The target was a hemerythrin domain-containing protein from Oxalobacteraceae.

Target sequence: MTTTVTQDAIALLKADHREAEDLFAQYEKLKDTDKTQEKFEIAKKVCGALLIHMEIEEKLFYPRVRGAVHDDDLVNEAVVEHAGAKELIEQLGALKPDDPMFDAKIKVLSEQIEHHVEEEEKEMFPKAETSGLNLDQLGEELFTAKNKLRVEHGMPPA

Starting nanobody, numbered sequentially along the chain: QVQLVESGGGLVQAGGSLRLSCAASGSIRNIFLMGWYRQAPGKQRELVAAIWRNGDTDYADSVKGRFTISRDNAKNTVYLQMNSLKPGDTAVYYCNLFSITRRGVYDYWGQGTQVTVSS

Predicted complex (target, then binder):
Amino acid sequence: MTTTVTQDAIALLKADHREAEDLFAQYEKLKDTDKTQEKFEIAKKVCGALLIHMEIEEKLFYPRVRGAVHDDDLVNEAVVEHAGAKELIEQLGALKPDDPMFDAKIKVLSEQIEHHVEEEEKEMFPKAETSGLNLDQLGEELFTAKNKLRVEHGMPPA
Amino acid sequence: QVQLVESGGGLVQAGGSLRLSCAASGSIRNIFLMGWYRQAPGKQRELVAAIWRNGDTDYADSVKGRFTISRDNAKNTVYLQMNSLKPGDTAVYYCNLFSITRRGVYDYWGQGTQVTVSS
């Protein structure tokens, strides 16, 4: 008999953070090269992953944290940081990959995401872990929503 | 849900022409990029031609002057006119439709259509 391995909500979100960090590191190795197609493919992957990650946080995770942790400032700040990241992603989507601003916007996006991730993992996530939330059930909900969004966006399943 | 429906592939003699088309089924707005890629056996998929939202086009060096990409925005359809075909153009051709928005990245691919150029 096999047991289904279930990631809890925090583990799932942290895995998304590691994926984004890895993709940004891959991009950094290509910065200042003429490998425009490879750079574009990495940018598509990280932007797509980030947008889905931010949506499941805003629709599912943050409302549960807000209700359980009673620290609206943490959630409000995270949502504002998401808005900044989404703006940069939209701007990237209007640029050809050989535009000089493409590398610059990826760099700024990576810096904003790094700051955002650090605040979540050092402040918000520990509070969520001690809040009494059913993180296993929330993890299942996040995983389901993530896969649904990936299908809607034409991306492979997670 | 969006599906891409490709047509126009087939067998043609060297020097001949084919016109590929790719229509998006479903509702897609703010298409950023539409394009054609190709993959020959044992090779990586490569960009052939792309048309960006602003109307700019990009072509692989190997097809410049012979292939022309165009689009019909009202029908969300992209075309690839392939002239002066060479045996080296033989490949499966894939349509791609791409959009980045504040709400998501939309990266759809067709199933591919075979183009075979005989010498």
């Amino acid at each position: 008999m096999t047991t289904t391995v279930t990631q809890d909500a925090i583990a799932l979100l942290k895995a998304d953070h590691r994926e984004a960090e890895d993709l940004f590191a891959q991009y950094e190795k290509l910065k200042d090269t003429d490998k425009t197609q490879e750079k574009f493919e990495i940018a598509k992957k990280v932007c797509g992953a980030l947008l889905i990650h931010m949506e499941i946080e805003e629709k599912l995770f943050y409302p549960r944290v807000r209700g359980a942790v009673h620290d609206d400032d943490l959630v409000n700040e995270a949502v504002v940081e998401h808005a900044g990241a989404k703006e940069l992603i939209e701007q990237l989507g209007a640029l050809k990959p050989d535009d000089p601003m493409f590398d610059a916007k990826i760099k700024v996006l990576s810096e904003q995401i790094e700051h955002h991730v650090e605040e979540e993992e050092k402040e918000m996530f520990p509070k969520a872990e001690t809040s009494g939330l059913n993180l296993d059930q929330l993890g299942e909900e996040l995983f389901t929503a993530k896969n649904k969004l990936r299908v809607e966006h034409g991306m492979p399943p997670a | 849900q969006v599906q891409l429906v490709e047509s126009g592939g087939g067998l043609v003699q060297a020097g001949g022409s084919l016109r590929l088309s790719c229509a998006a089924s479903g509702s897609i707005r703010n298409i950023f990029l539409m394009g054609w890629y190709r993959q020959a056996p044992g090779k990586q998929r490569e960009l052939v031609a792309a048309i960006w939202r602003n109307g700019d086009t990009d072509y692989a060096d190997s097809v410049k002057g012979r292939f022309t990409i165009s689009r019909d925005n009202a029908k969300n359809t992209v075309y690839l006119q392939m002239n002066s075909l060479k045996p080296g153009d033989t490949a499966v051709y894939y349509c791609n439709l791409f959009s980045i928005t504040r709400r998501g990245v939309y990266d759809y691919w067709g199933q591919g259509t075979q183009v075979t150029v005989s010498s």

All the structures and outcomes we'll discuss were computed, and none was measured experimentally.

## Mutant 1: Y108S

Following Y108S, the binder was predicted to bind about as strongly as the starting design, which remained our reference, the best design so far. In CDR3, Tyr108 had hydrogen-bonded to the target's Glu152 backbone and rested against His153 and Gly154. Serine made no lasting contact, so those interactions seemed dispensable.

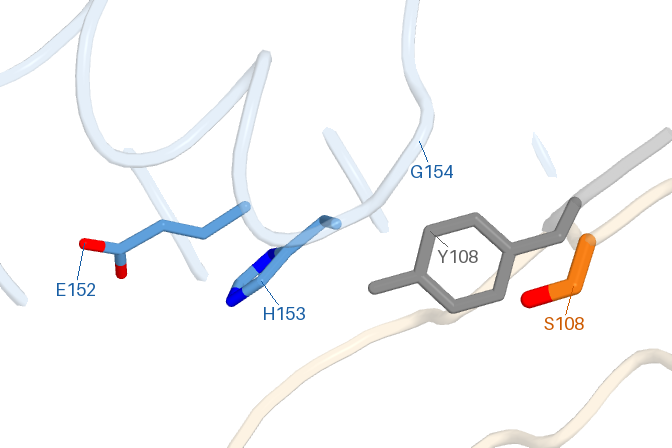
Y108S, with the old side chain in gray, the new one in orange, and target Glu152, His153 and Gly154 in blue. The close-ups each come from a single predicted structure, whose polar contacts are dashed; the text counts only contacts that most of the models share.

## Mutant 2: V105A

The V105A variant showed greatly improved predicted binding and became the reference. In CDR3, Val105 had pressed against target Cys47 and Gly48, whereas alanine only grazed Gly48, Leu51 and His153. Elsewhere, binder Leu47, Trp52 and Ile100 gained contacts with target Gln37, Thr36 and Cys47, respectively, while binder Phe32 left target Ala94. The smaller side chain may have let the binder settle closer.

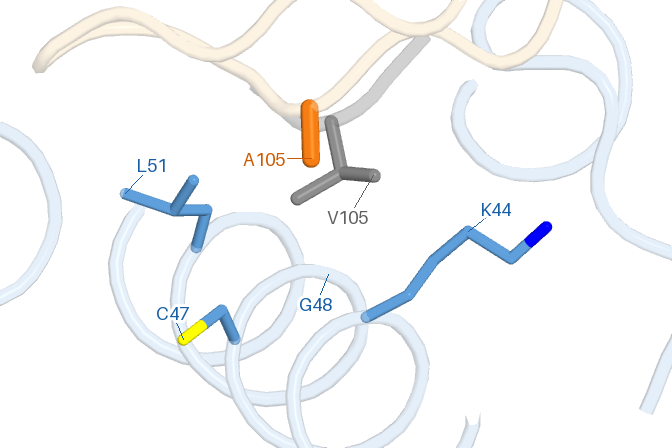
V105A beside target Cys47, Gly48 and Leu51.

## Mutant 3: D107A

The modeled complex suggested that D107A loosened binding sharply versus the reference. This CDR3 position kept its backbone hydrogen bond to target His153 but lost its salt bridge to Lys44, and binder Ile100 slipped off target Cys47. Apparently the aspartate supplied something the backbone alone could not.

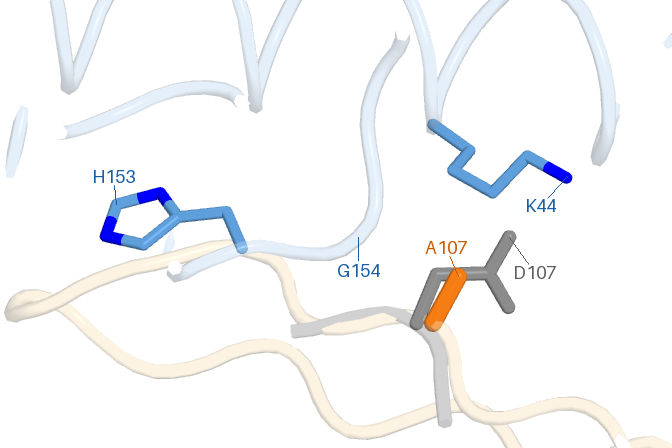
D107A near target Lys44 and His153.

## Mutant 4: F98L

Next came the binder carrying F98L, which was predicted to fall far short of the reference. Like phenylalanine, leucine at this CDR3 position touched target Phe40 and Lys44. But nearby binder Ile100 lost contact with target Cys47 and Ile89, so the aromatic ring may have helped position the loop.

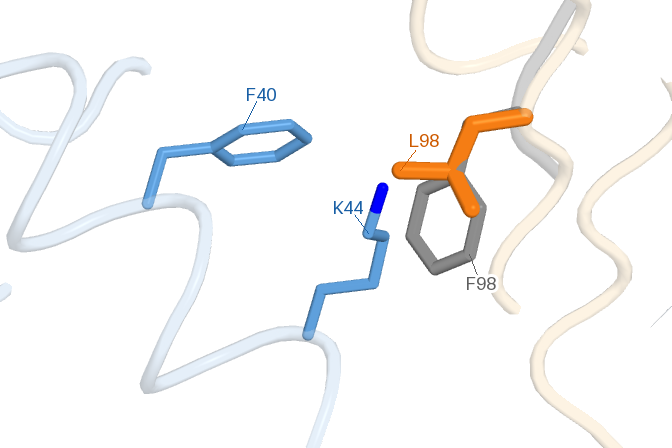
F98L with target Phe40 and Lys44.

## Mutant 5: D58W

Following D58W, the binder was predicted to bind far more weakly. Asp58, in CDR2, had formed a salt bridge with target Lys96. The mutant could not be placed reliably on the target, so we can only suspect the lost charge, the added bulk, or both.

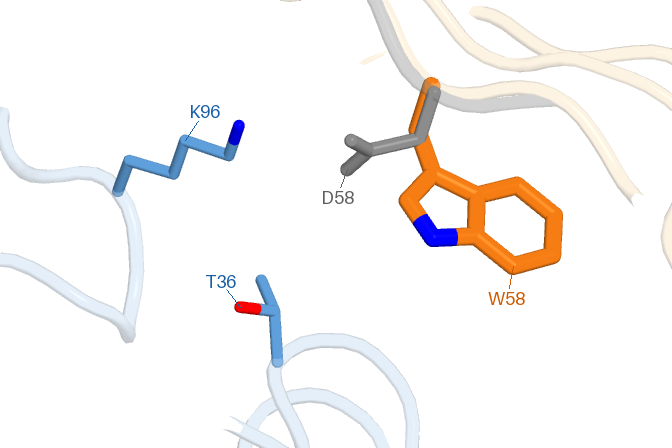
D58W laid onto the reference pose, near target Thr36 and Lys96.

## Mutant 6: W52Y

The W52Y variant showed greatly reduced binding in the prediction. Trp52, in CDR2, had spanned target Thr36, Phe40, Lys96 and Pro97. Tyrosine reached only Lys96 and Pro97, and binder Asp56 lost its salt bridge to that lysine. Contacts gained by binder Phe32 and Tyr108 apparently could not make up for tryptophan's broad ring system.

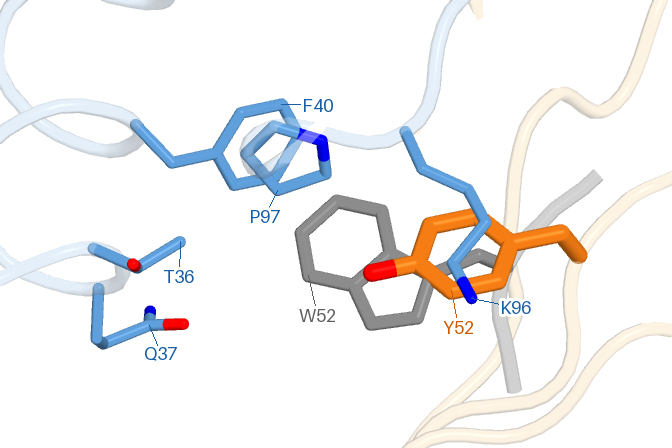
W52Y among target Thr36, Phe40, Lys96 and Pro97.

## Mutant 7: L33I

The modeled complex suggested that L33I left binding essentially unchanged, and the reference kept leucine. Both side chains lay against target Phe40 from CDR1, consistent with an exchange between hydrophobic residues of equal size.

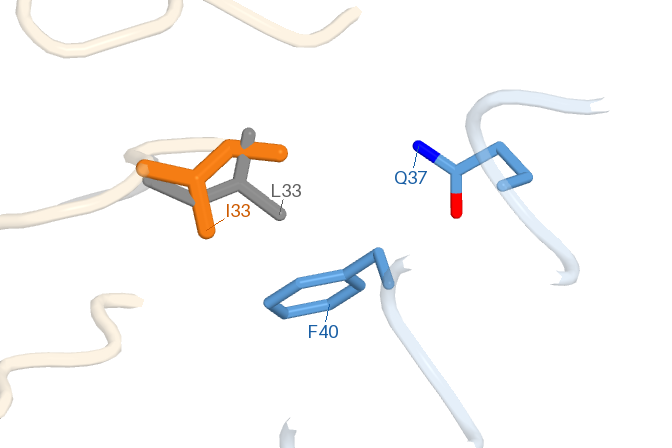
L33I beside target Gln37 and Phe40.

## Mutant 8: Y106F

The binder carrying Y106F roughly matched the reference in predicted binding, and the edit was not kept. Either ring at this CDR3 position leaned on target His153, suggesting that tyrosine's hydroxyl added little in this design.

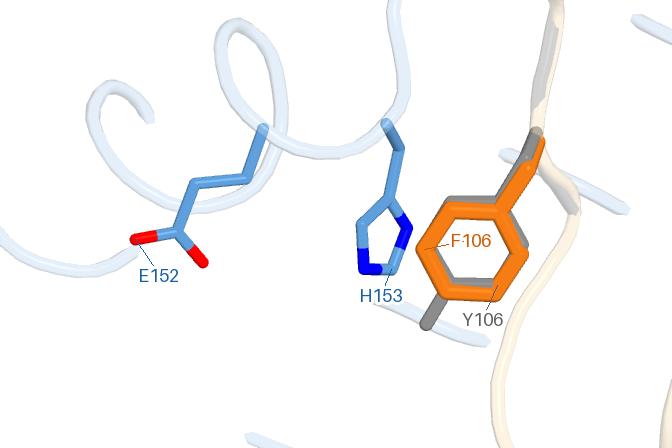
Y106F near target Glu152 and His153.

## Mutant 9: D107N

Following D107N, the binder was expected to bind more weakly. Asparagine preserved the backbone hydrogen bond to target His153, but not the salt bridge to Lys44. Because it resembles aspartate in shape yet is neutral, this pointed to a role for the negative charge.

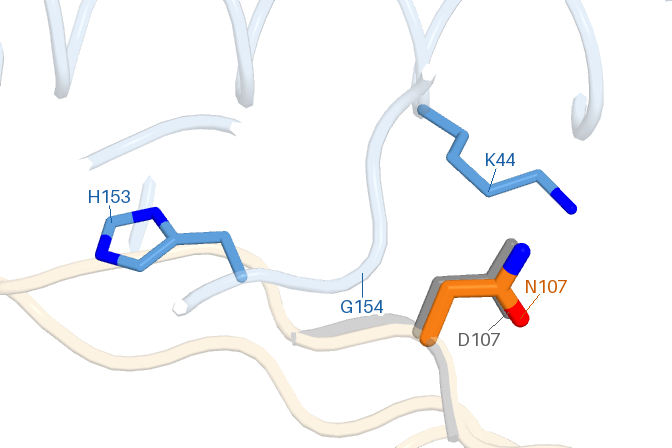
D107N with target Lys44 and His153.

## Mutant 10: D107Y

The D107Y variant showed much weaker computed binding. Tyrosine kept the backbone bond to target His153 and spread across Lys44, Gly154, Met155 and Pro156, while binder Phe32 regained target Ala94. Notice that all this extra contact seemingly failed to replace the aspartate, whose salt bridge was gone.

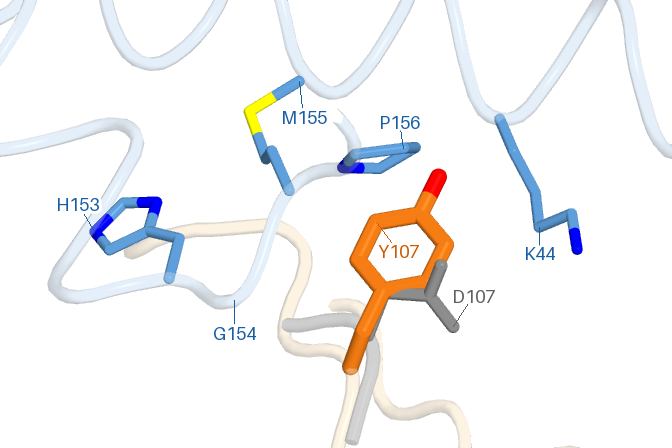
D107Y among target Lys44, His153, Gly154, Met155 and Pro156.

## Mutant 11: R102H

The modeled complex suggested that R102H loosened binding relative to the reference. From CDR3, Arg102 had lain along target Lys86, Glu87 and Glu90, forming salt bridges with the glutamates. Histidine touched and hydrogen-bonded to Glu90 alone. Being shorter and mostly neutral, it probably suited this acidic stretch of helix less well.

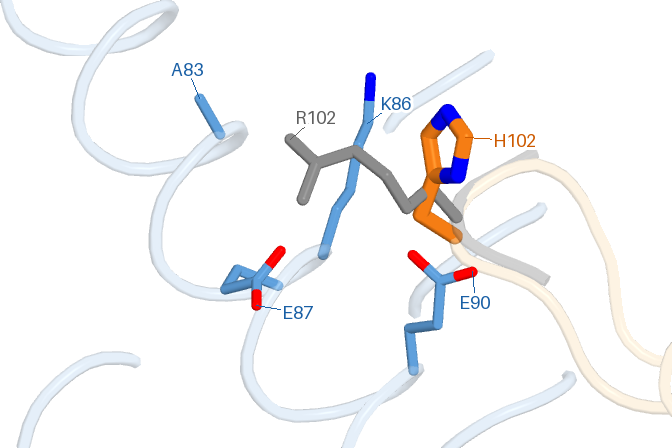
R102H beside target Lys86, Glu87 and Glu90.

## Mutant 12: F32W

Then came the binder carrying F32W, which was predicted to outperform the reference and replaced it, with V105A retained. In CDR1, Phe32 had contacted target Phe40, Gly93, Leu95, Pro97 and Phe102. Tryptophan nestled against Phe40, Leu92, Gly93 and Phe102 and hydrogen-bonded to the Leu95 backbone, something phenylalanine's ring cannot do. That may explain the gain, although binder Ile100 also traded target Gly93 for Leu51, and binder Asp107 lost its salt bridge to target Lys44.

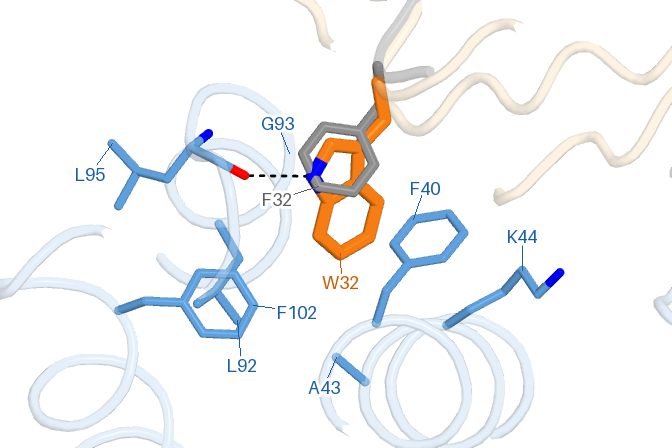
F32W among target Phe40, Leu92, Gly93, Leu95 and Phe102.

## Mutant 13: W52L

Following W52L, predicted binding was far weaker. Tryptophan had covered target Thr36, Phe40, Lys96 and Pro97, but with leucine no trustworthy arrangement of the complex emerged. Together with the tyrosine result, this suggested that the site needed a large, flat side chain.

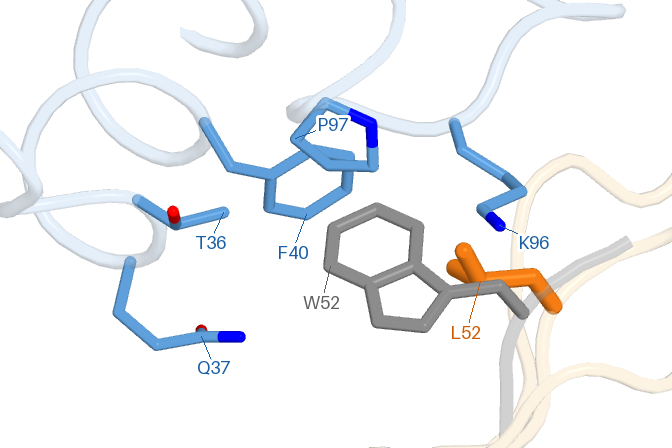
W52L laid onto the reference pose, near target Thr36, Phe40, Lys96 and Pro97.

## Mutant 14: L33R

The L33R variant showed improved predicted binding, and the edit joined F32W/V105A in the reference. Arginine kept leucine's contact with target Phe40 and added a hydrogen bond to Gln37, though binder Asp56 lost its salt bridge to target Lys96. Its long stem and polar tip plausibly suited an aromatic surface with an amide beside it.

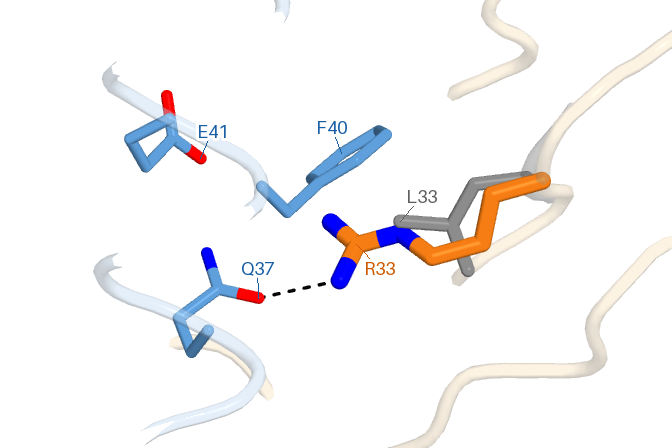
L33R with target Gln37, Phe40 and Glu41.

## Mutant 15: D107S

The modeled complex suggested that D107S weakened binding. In place of aspartate's backbone-to-backbone bond with target His153, serine hydrogen-bonded to His153 and the Glu152 backbone, and the binder shifted. Its Trp32 moved onto target Cys47 and Ile89, giving up Phe40, Leu92 and the Leu95 hydrogen bond. That displacement may have outweighed the new contacts.

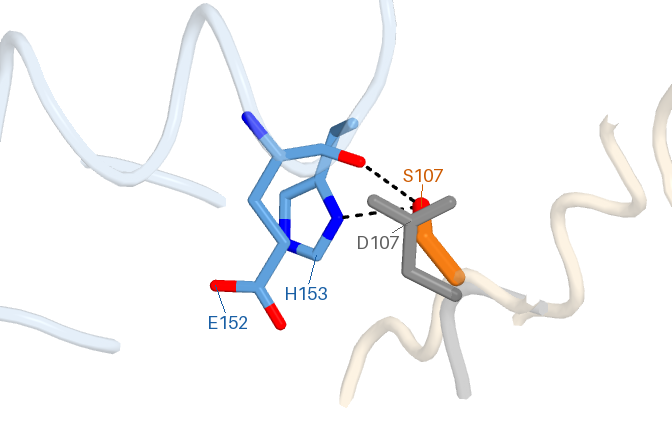
D107S near target Glu152 and His153, with the old binder laid onto the new pose.

## Mutant 16: D107L

The binder carrying D107L underperformed the reference in predicted binding. Leucine retained the backbone bond to target His153, and the reference already lacked the salt bridge to Lys44, so the contacts did not explain this loss.

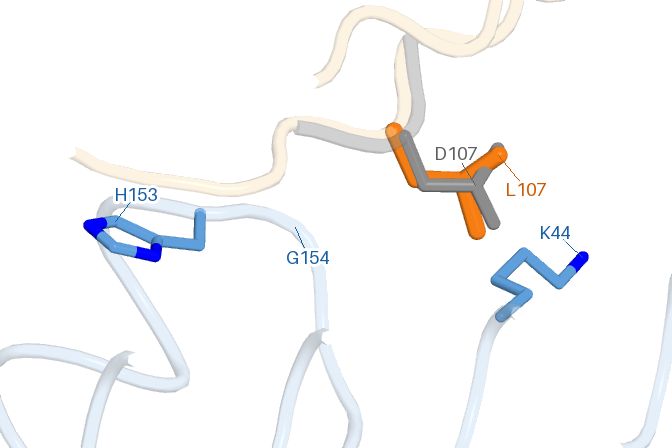
D107L beside target Lys44, His153 and Gly154.

## What the predictions favored

The best design carried F32W/L33R/V105A. It was predicted to bind far better than the starting nanobody, with a confidently modeled interface.

Final sequence: QVQLVESGGGLVQAGGSLRLSCAASGSIRNIWRMGWYRQAPGKQRELVAAIWRNGDTDYADSVKGRFTISRDNAKNTVYLQMNSLKPGDTAVYYCNLFSITRRGAYDYWGQGTQVTVSS

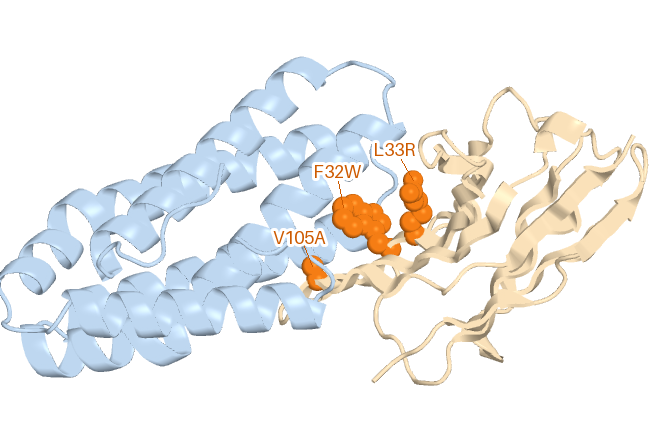
The final complex, with the target in pale blue, the binder in pale orange and the F32W/L33R/V105A side chains as orange spheres.

So what did this target want from a binder? Around its Phe40, the predictions favored large aromatics: tryptophan at binder positions 32 and 52, and phenylalanine at 98. They also favored side chains that combined packing with a hydrogen bond, as binder Trp32 and Arg33 did. At binder position 105, facing the helix at target Gly48, small alanine did much better than valine.

Among the charged residues, the predictions favored binder Asp58 opposite target Lys96, and binder Arg102 beside target Glu87 and Glu90. Aspartate at binder position 107 beat every replacement tried, even once its salt bridge was absent, so that bridge could not be the whole reason.

Binder positions 106 and 108 tolerated phenylalanine and serine, respectively. The edits to avoid, by these predictions, were shrinking the aromatics at 52 or 98 and giving up the charged side chains at 58, 102 or 107, even for a residue that touched more of the target.